# Antibody Fv variants against a Truepera HigB toxin

The target is a type II toxin-antitoxin system HigB family toxin from Truepera.

Target sequence: MNVVAPRTLRAFWEKHPHAETPLRDWLKLMQGSSFTNFSKLREVFPSADYVAAQELSIFNIGGNKYRLVTFIRYTSQTVFIKRVMTHAEYTRWNAQRRP

Starting Fv, with each chain numbered sequentially: VH: QVQLQESGPGLVKPSETLSLTCTVSGGPVVSADSFPGWIRQPPGKGLEWIGSIYVGGVTFYNPSLKSRVTISVDTSKNQFSLKMNSMTAADTAVYYCARGDVDVDESSSYAVENIIDYWGQGTLVTVSS VL: QSALTQPPSVSGAPGQRVAISCTGSSADSGIDDDVHWYQQLPRTAPKLLIYGNSNRPSGVPDRFSGSQSGTSASLVITGLQPEDEADYFCQSSKDSFPRIVFGTGTKVTVL

Folding the sequences together gives this model.
Amino acid sequence: MNVVAPRTLRAFWEKHPHAETPLRDWLKLMQGSSFTNFSKLREVFPSADYVAAQELSIFNIGGNKYRLVTFIRYTSQTVFIKRVMTHAEYTRWNAQRRP
Amino acid sequence: QVQLQESGPGLVKPSETLSLTCTVSGGPVVSADSFPGWIRQPPGKGLEWIGSIYVGGVTFYNPSLKSRVTISVDTSKNQFSLKMNSMTAADTAVYYCARGDVDVDESSSYAVENIIDYWGQGTLVTVSS
Amino acid sequence: QSALTQPPSVSGAPGQRVAISCTGSSADSGIDDDVHWYQQLPRTAPKLLIYGNSNRPSGVPDRFSGSQSGTSASLVITGLQPEDEADYFCQSSKDSFPRIVFGTGTKVTVL
């Protein structure tokens, strides 16, 4: 799949060095994969969450330490990186945007 | 350092196809963090986004124009192009090539998208019989 | 099909403060809608003025500032100068996928 805005990952691991290896592993796996839908994606990423109201796909990175928020258009095989956060940052961000 | 230059005809007959090319210098035409696109401005009016192209050839178009627009990239020439079919007098405008970029907000590591920090000079396209 | 709403014109004397509003229909997915601002001098291409609601590119004077709250954004010019007489456009994405929407434009007149 094509990954858009990967500089967001680098900006995060420059502040959080322990995130680099798991984020690079995620990036390689996404770039080498061709998921047709979220169900197929979850076979590889069992802990991924889908937020239907916003069409967001949220990945657990480095166990439960980090959250990667993406938008995925399967028809175009493209993944847009939106945000990378620590677990604490994600909890605050998720509470502020609750529908 | 990044510069964009439009080229193409300034006059198009009604019902014909507009074809414009943008040459990019000082940087790549497209990347995972940079997205070329086209914007137009009718005389005395506002800006209208036409469309953008992303890495891997993925295109997004203004829904009002999508049926008659094609944007493509030639990486070997570091160029991207606009084709717009079925031109009418209402399509008379200054046409800008542009490059959208992504930046990262330092405080929260989120992608700030669609920043149009590079614009061509613009080329007037007149549709007249 | 929707545009962001801006006042058609605002005016002020040199040294005064003017504000330009930019009002949209909404952010659609809980992803922050970033608002960018462009200055267009007569017969020139637009120039990036503010990005990501409040960031100034290098070379943009600090008398230009931006903010965003809810579905509305604002560009403020303090210490208004004669060279600030131009058209100003806001820009945002309308959906969770790449789509660029411009505001209707505001002419700033320096009295």

All structures and binding changes described here are computational predictions, and none has been confirmed by measurement.

## 1. Heavy Y110L

Y110L in CDR-H3 is predicted to leave binding about unchanged. Heavy Tyr110 rests against target Arg83, whereas leucine only grazes Arg83, Val84 and Glu89. The pose shifts, with heavy Val102 and Val104 losing packing near the target's N-terminus and heavy Val58, Ser109 and Ala111 gaining some. These changes may offset each other. The starting design remains the current lead.

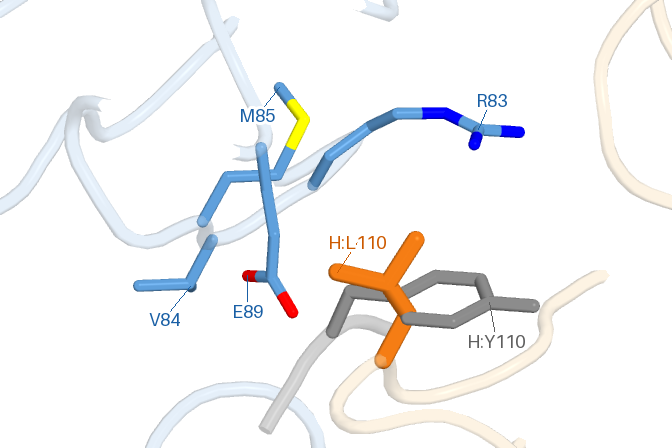
Heavy Y110L near target Arg83, Val84 and Glu89, with the old binder overlaid on the new pose, the old side chain gray, the new one orange and target residues blue. Here and below, any dashes link polar atoms that lie close in one sampled model; the text follows the consensus of the predictions, so the two can differ.

## 2. Light S29K

With S29K in CDR-L1, predicted binding is much the same. Neither serine nor lysine holds a contact with the target, so the added charge has no evident partner. New packing of light Ile31 on target Arg97 and heavy Glu113 on target Lys82 brings no clear benefit, and the lysine is not kept.

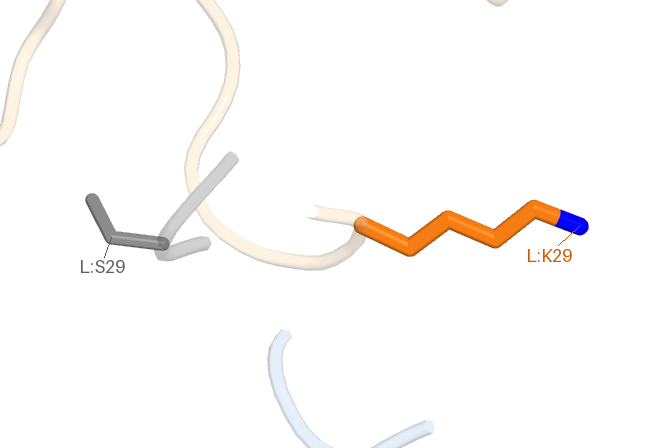
Light S29K, with the old binder overlaid on the new pose and no target residue near enough to draw.

## 3. Heavy V102L and D103N, light S29F

Together, V102L, D103N and S29F are predicted to diminish binding. In CDR-H3, heavy Leu102 packs against target Ala5 and Arg7 but lacks the backbone hydrogen bond that valine makes to Arg7. Neutral heavy Asn103 gives up the aspartate's salt bridge to the same arginine, while light Phe29 makes no lasting contact. A looser hold on Arg7 is a plausible cause, although no substitution is isolated here.

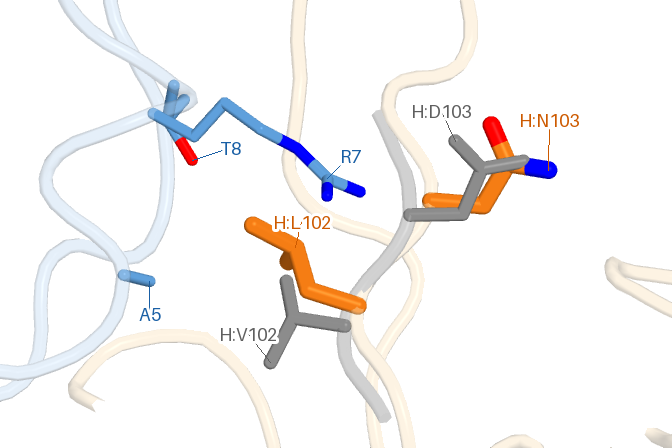
Heavy V102L and D103N beside target Ala5, Arg7 and Thr8.

## 4. Heavy A32L and D103N, light F97L

The variant combining A32L, D103N and F97L is predicted to bind more weakly. The leucines preserve existing contacts: heavy Leu32 in CDR-H1 pairs with the backbone of target Ala5 and touches Pro6, and light Leu97 in CDR-L3 lies against target Phe71. Heavy Asn103 again forfeits the Arg7 salt bridge, and heavy Ser109 loses its backbone pairing with target Val84. The recurrence suggests that negative charge near Arg7 matters, without proving it.

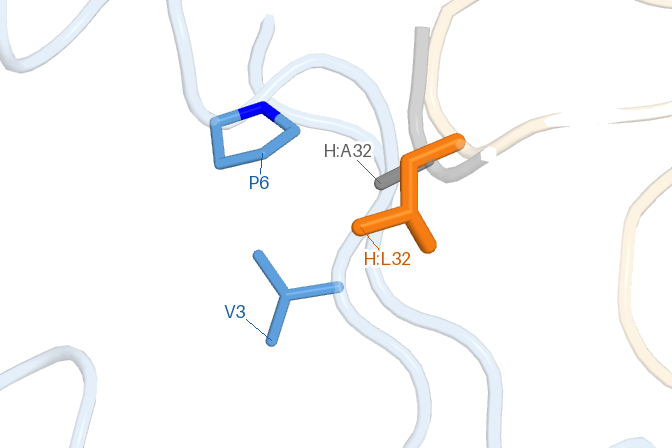
Heavy A32L near target Val3 and Pro6.

## 5. Heavy D33N, V104A and E106L

D33N, V104A and E106L give a predicted loss. Heavy Asp33 covers target Ala5, Pro6 and Arg7, and heavy Val104 covers Arg7, Thr8 and Ala11; their replacements touch only Arg7. Heavy Leu106 no longer makes the backbone hydrogen bond from Glu106 to target Lys15. The pose moves and CDR-H2 gains contacts, apparently too little to offset the thinner coverage of the target's first helix.

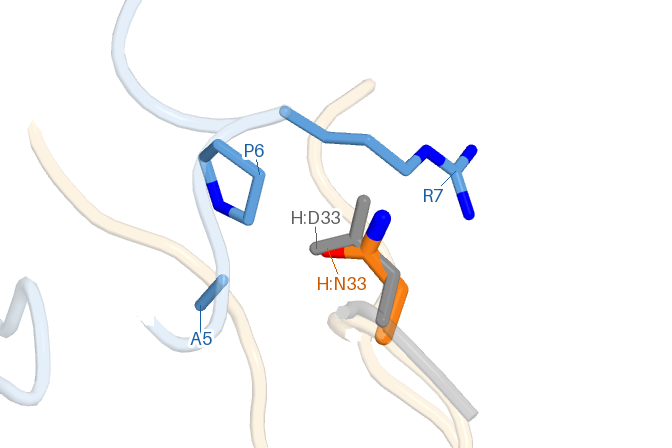
Heavy D33N beside target Ala5, Pro6 and Arg7.

## 6. Heavy D33W

D33W is predicted to diminish binding sharply. The variant yields no reliable pose, so its contacts cannot be described. Heavy Asp33 sits against target Ala5, Pro6 and Arg7, where a strand turns into a helix. A bulky indole probably does not fit there, and it also removes a negative charge next to the arginine.

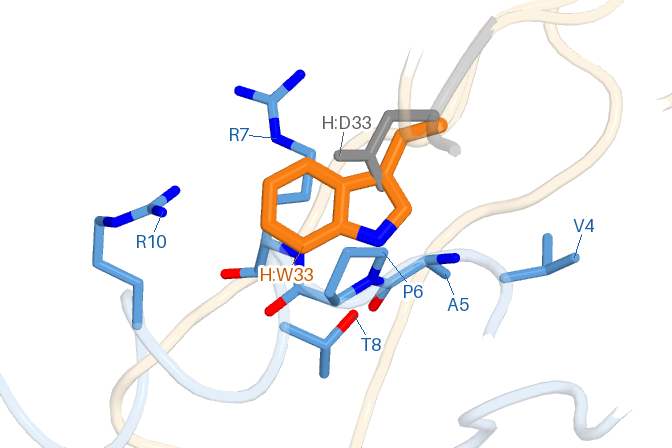
Heavy D33W overlaid on the earlier design's pose, with target Val4 through Thr8 and Arg10.

## 7. Light S96H

S96H in CDR-L3 makes no appreciable difference to predicted binding. Light Ser96 only brushes target Phe71, while the larger histidine reaches Gln54 and Glu55. Heavy Ser109 meanwhile loses its packing on target Phe12. Extra contact with this polar patch seems to add little overall, and the starting design is still the current lead.

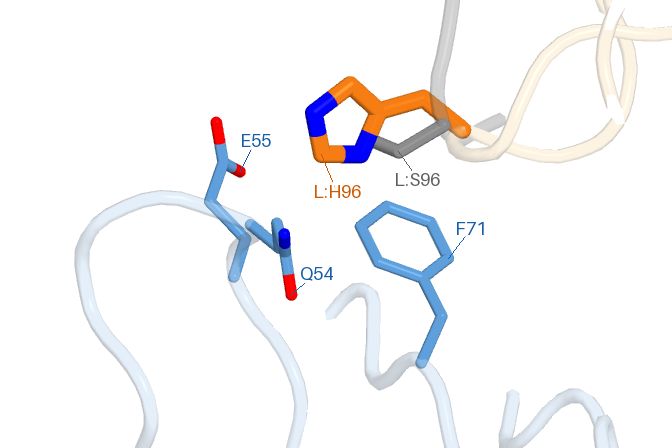
Light S96H with target Gln54, Glu55 and Phe71.

## 8. Heavy A111S

A111S in CDR-H3 is predicted to boost binding substantially. Heavy Ala111 already packs against target Lys82 and pairs with its backbone. Serine keeps both interactions and adds hydrogen bonds to target Thr8 and the backbone of Ile81. The likely explanation is that a hydroxyl, at little cost in bulk, finds polar partners between the target's helix and strand that a methyl group cannot use. This variant becomes the current lead.

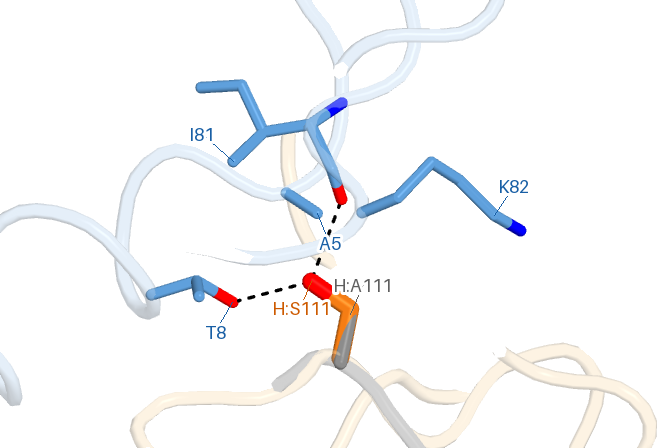
Heavy A111S among target Ala5, Thr8, Ile81 and Lys82.

## 9. Light S96D

Predicted binding stays level when S96D is added to the current lead. Light Ser96 has no persistent contact in this lead, and aspartate forms a salt bridge with target Arg73. The cost of stripping water from the charges may cancel their attraction. As with histidine, a new contact from this position brings no clear advantage, so serine stays.

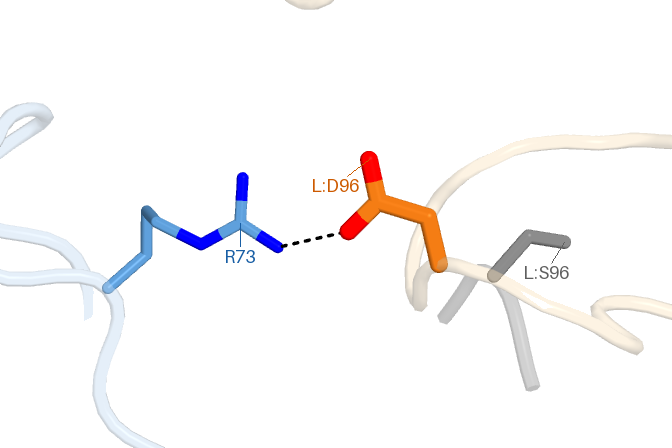
Light S96D beside target Arg73.

## 10. Heavy V112N, light N55K and P98F

The combination of V112N, N55K and P98F is predicted to bind more weakly. Heavy position 112 and light position 55, in CDR-L2, make no stable contact before or after. Light Pro98 lies against target Phe80, whereas phenylalanine meets Phe71 instead. Heavy Val58 gains packing around Phe80, but heavy Val102 lets go of target Arg7. Removing the proline may reshape CDR-L3, though its share of the effect is unknown.

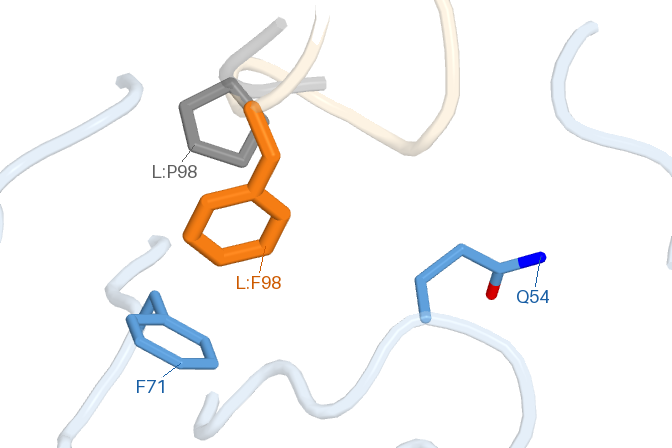
Light P98F near target Gln54 and Phe71, with the old binder overlaid on the new pose.

## 11. Heavy S108R and S109G, light F97W

S108R, S109G and F97W produce a large predicted loss. Heavy Ser109 packs on target Phe12, hydrogen bonds to Lys15 and pairs with the Val84 backbone; glycine keeps only glancing contact. Heavy position 108 is marginal with either serine or arginine. Light Trp97 still touches target Phe71 and gains a hydrogen bond to Glu55, but loses Phe80 and the backbone hydrogen bond to Arg73. Loosening of either loop could contribute.

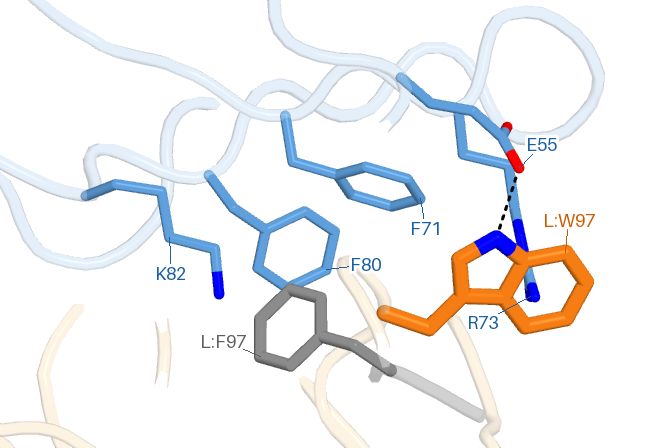
Light F97W with target Glu55, Phe71, Arg73, Phe80 and Lys82.

## 12. Light G30I

G30I in CDR-L1 is predicted to diminish binding. Neither residue has a steady contact with the target, so direct interactions do not explain the result. Light Phe97 does lose its packing on target Phe80 and its backbone hydrogen bond to Arg73. Replacing flexible glycine with a branched side chain may disturb CDR-L1 and, through it, the neighbouring CDR-L3.

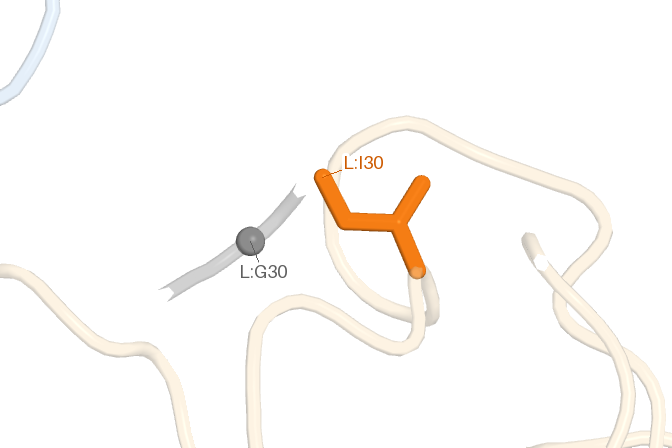
Light G30I, with the old binder overlaid on the new pose and no target residue within drawing range.

## 13. Heavy V58I, F60Y and S111T

A predicted loss follows from V58I, F60Y and S111T. In CDR-H2, heavy Ile58 packs on target Ser76, which valine only skims. Heavy Tyr60 hydrogen bonds to Ser76 but gives up the phenylalanine's packing on Arg73, Ser76 and Phe80. Heavy Thr111 reproduces all of the serine's contacts. The lost aromatic packing is therefore the most visible suspect, although a cost from threonine's extra methyl cannot be excluded.

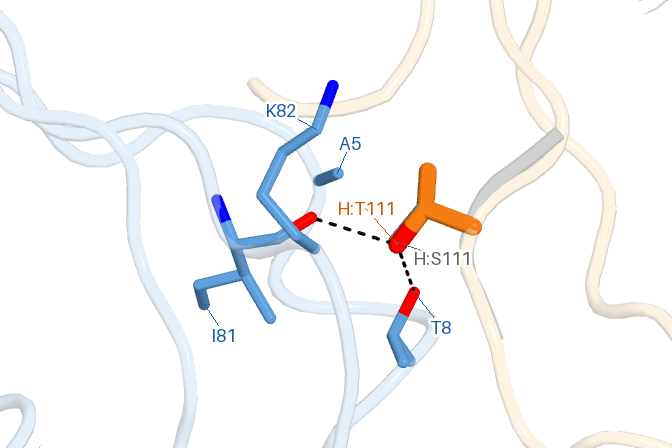
Heavy S111T among target Ala5, Thr8, Ile81 and Lys82.

## 14. Heavy S108G, light I31L and D32L

With S108G, I31L and D32L, the Fv is predicted to bind more tightly. Heavy Ser108 is only loosely associated with the target, whereas Gly108 pairs with the Val84 backbone, perhaps because glycine allows the loop a different conformation. In CDR-L1, light Leu31 just reaches target Gln96 and Arg97, and position 32 has no lasting contact either way.

The pose shifts: heavy Asp101 forms a salt bridge with target Arg7 and heavy Val58 settles on Ser76 and Thr78, while heavy Val102 and Phe60 lose some packing. No single substitution can be credited, and all three join A111S in the current lead.

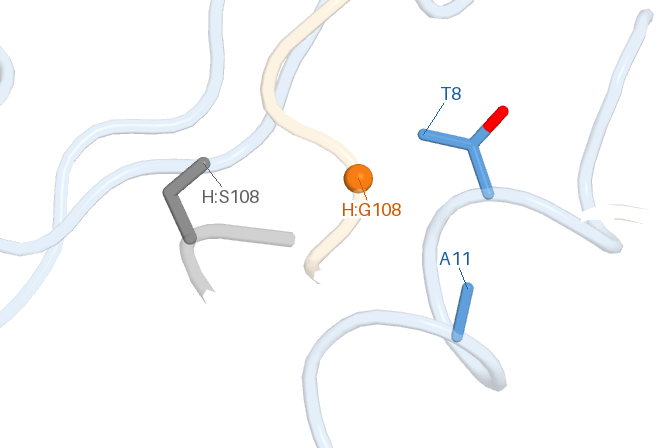
Heavy S108G near target Thr8 and Ala11, with the old binder overlaid on the new pose.

## 15. Heavy D33N, V102L and V112N

This variant, carrying D33N, V102L and V112N, is predicted to bind much more weakly. Heavy Asn33 keeps target Pro6 and Arg7 but loses Ala5 and its own negative charge. Heavy Leu102 adds packing on Arg7. Heavy Asn112 hydrogen bonds to the backbones of target Ile81 and Lys82, which valine does not do.

The pose moves, however, and heavy Gly108 and Ser109 lose their backbone hydrogen bonds to target Val84 and Arg83, while heavy Phe35 leaves target Val4. The local gains may come at the expense of CDR-H3's alignment along the strand.

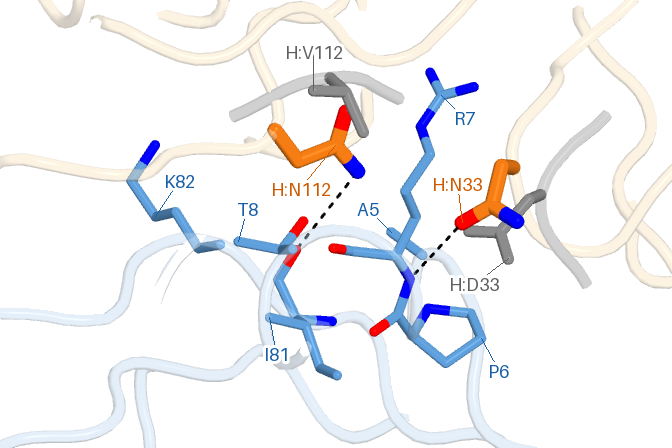
Heavy D33N and V112N with target Ala5 through Thr8, Ile81 and Lys82.

## 16. Heavy F35I, Y110H and S111Y

F35I, Y110H and S111Y are predicted to diminish binding markedly. Heavy Phe35 covers target Val4 and Ala5, and isoleucine holds neither. Heavy His110 turns a faint contact with target Arg83 into packing and a hydrogen bond. Heavy Tyr111 spreads across target Ala5, Thr8, Ile81 and Lys82 but lacks the serine's hydrogen bond to the Lys82 backbone. Heavy Ala32 also detaches from target Ala5 and Pro6. Crowding at position 111 and the missing ring at 35 could both loosen CDR-H1.

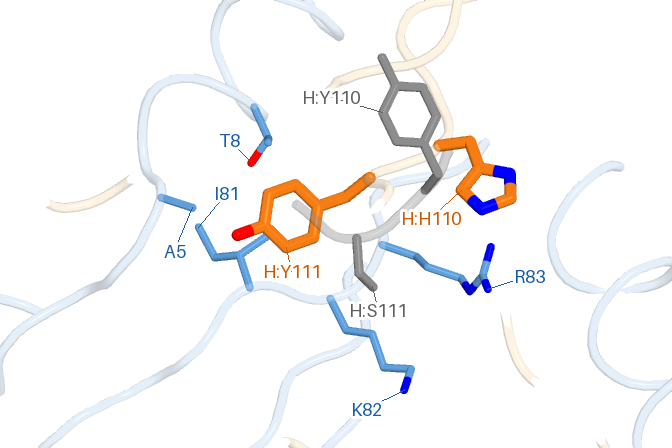
Heavy S111Y and Y110H with target Ala5, Thr8, Ile81, Lys82 and Arg83.

## 17. Light F97R

For F97R, the prediction is essentially no change in binding. Arginine keeps the phenylalanine's contact with target Phe71 and adds a salt bridge to Glu55, but it also places a positive charge near Arg73. Attraction and repulsion may roughly balance, and the current lead keeps light Phe97.

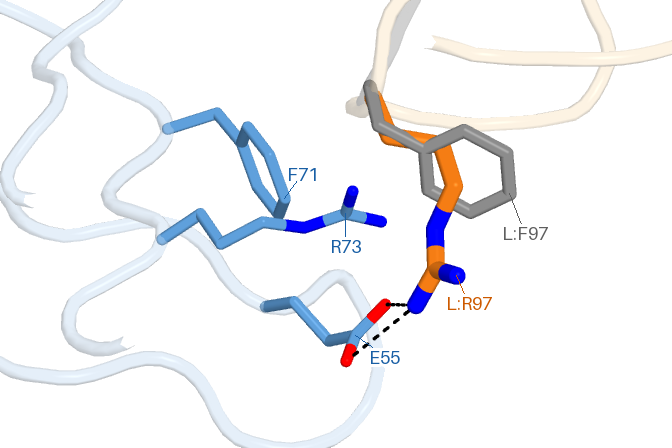
Light F97R with target Glu55, Phe71 and Arg73.

## Final design

The best design is variant 14, which carries heavy S108G and A111S with light I31L and D32L. It is predicted to bind much more tightly than the starting Fv, and its interface is modelled with confidence.

Final sequence: VH: QVQLQESGPGLVKPSETLSLTCTVSGGPVVSADSFPGWIRQPPGKGLEWIGSIYVGGVTFYNPSLKSRVTISVDTSKNQFSLKMNSMTAADTAVYYCARGDVDVDESGSYSVENIIDYWGQGTLVTVSS VL: QSALTQPPSVSGAPGQRVAISCTGSSADSGLLDDVHWYQQLPRTAPKLLIYGNSNRPSGVPDRFSGSQSGTSASLVITGLQPEDEADYFCQSSKDSFPRIVFGTGTKVTVL

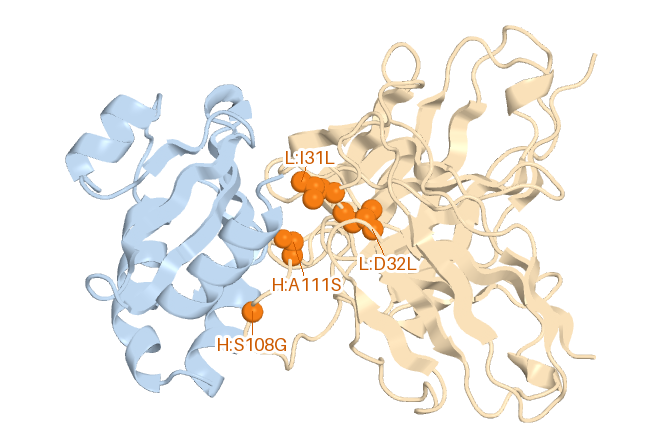
The final complex, with the target pale blue, the Fv pale orange and the side chains that differ from the start shown as orange spheres.

## What the target wants

The predictions favor a CDR-H3 that lies close along the target strand from Lys82 to Val84, hydrogen bonding through heavy Gly108, Ser109 and Ser111. A small hydroxyl side chain at heavy 111 is the only isolated predicted gain. Its bonds to target Thr8 and Ile81 do not persist in the final pose, where it engages Lys82.

They also favor acidic partners for the target's basic residues. In the final model, heavy Asp101 meets Arg7, heavy Glu113 meets Lys82, and light Asp33 and Asp34 meet Arg83. CDR-H1 holds target Val4 through Arg7, with backbone pairing from heavy Ala32, a compact aspartate at heavy 33 and an aromatic ring at heavy 35. Hydrophobic packing completes the site, with heavy Tyr54, heavy Phe60 and light Pro98 on target Phe80, and light Phe97 on Phe71.

The predictions argue against bulk at heavy 33 and isoleucine at light 30. Evidence from combined substitutions also cautions against a large ring at heavy 111, removing acids near target Arg7, and giving up packing on Phe80. Salt bridges added from light 96 or 97 bring no clear predicted gain, so preserving the heavy-chain loops' fit appears more valuable than adding charges there.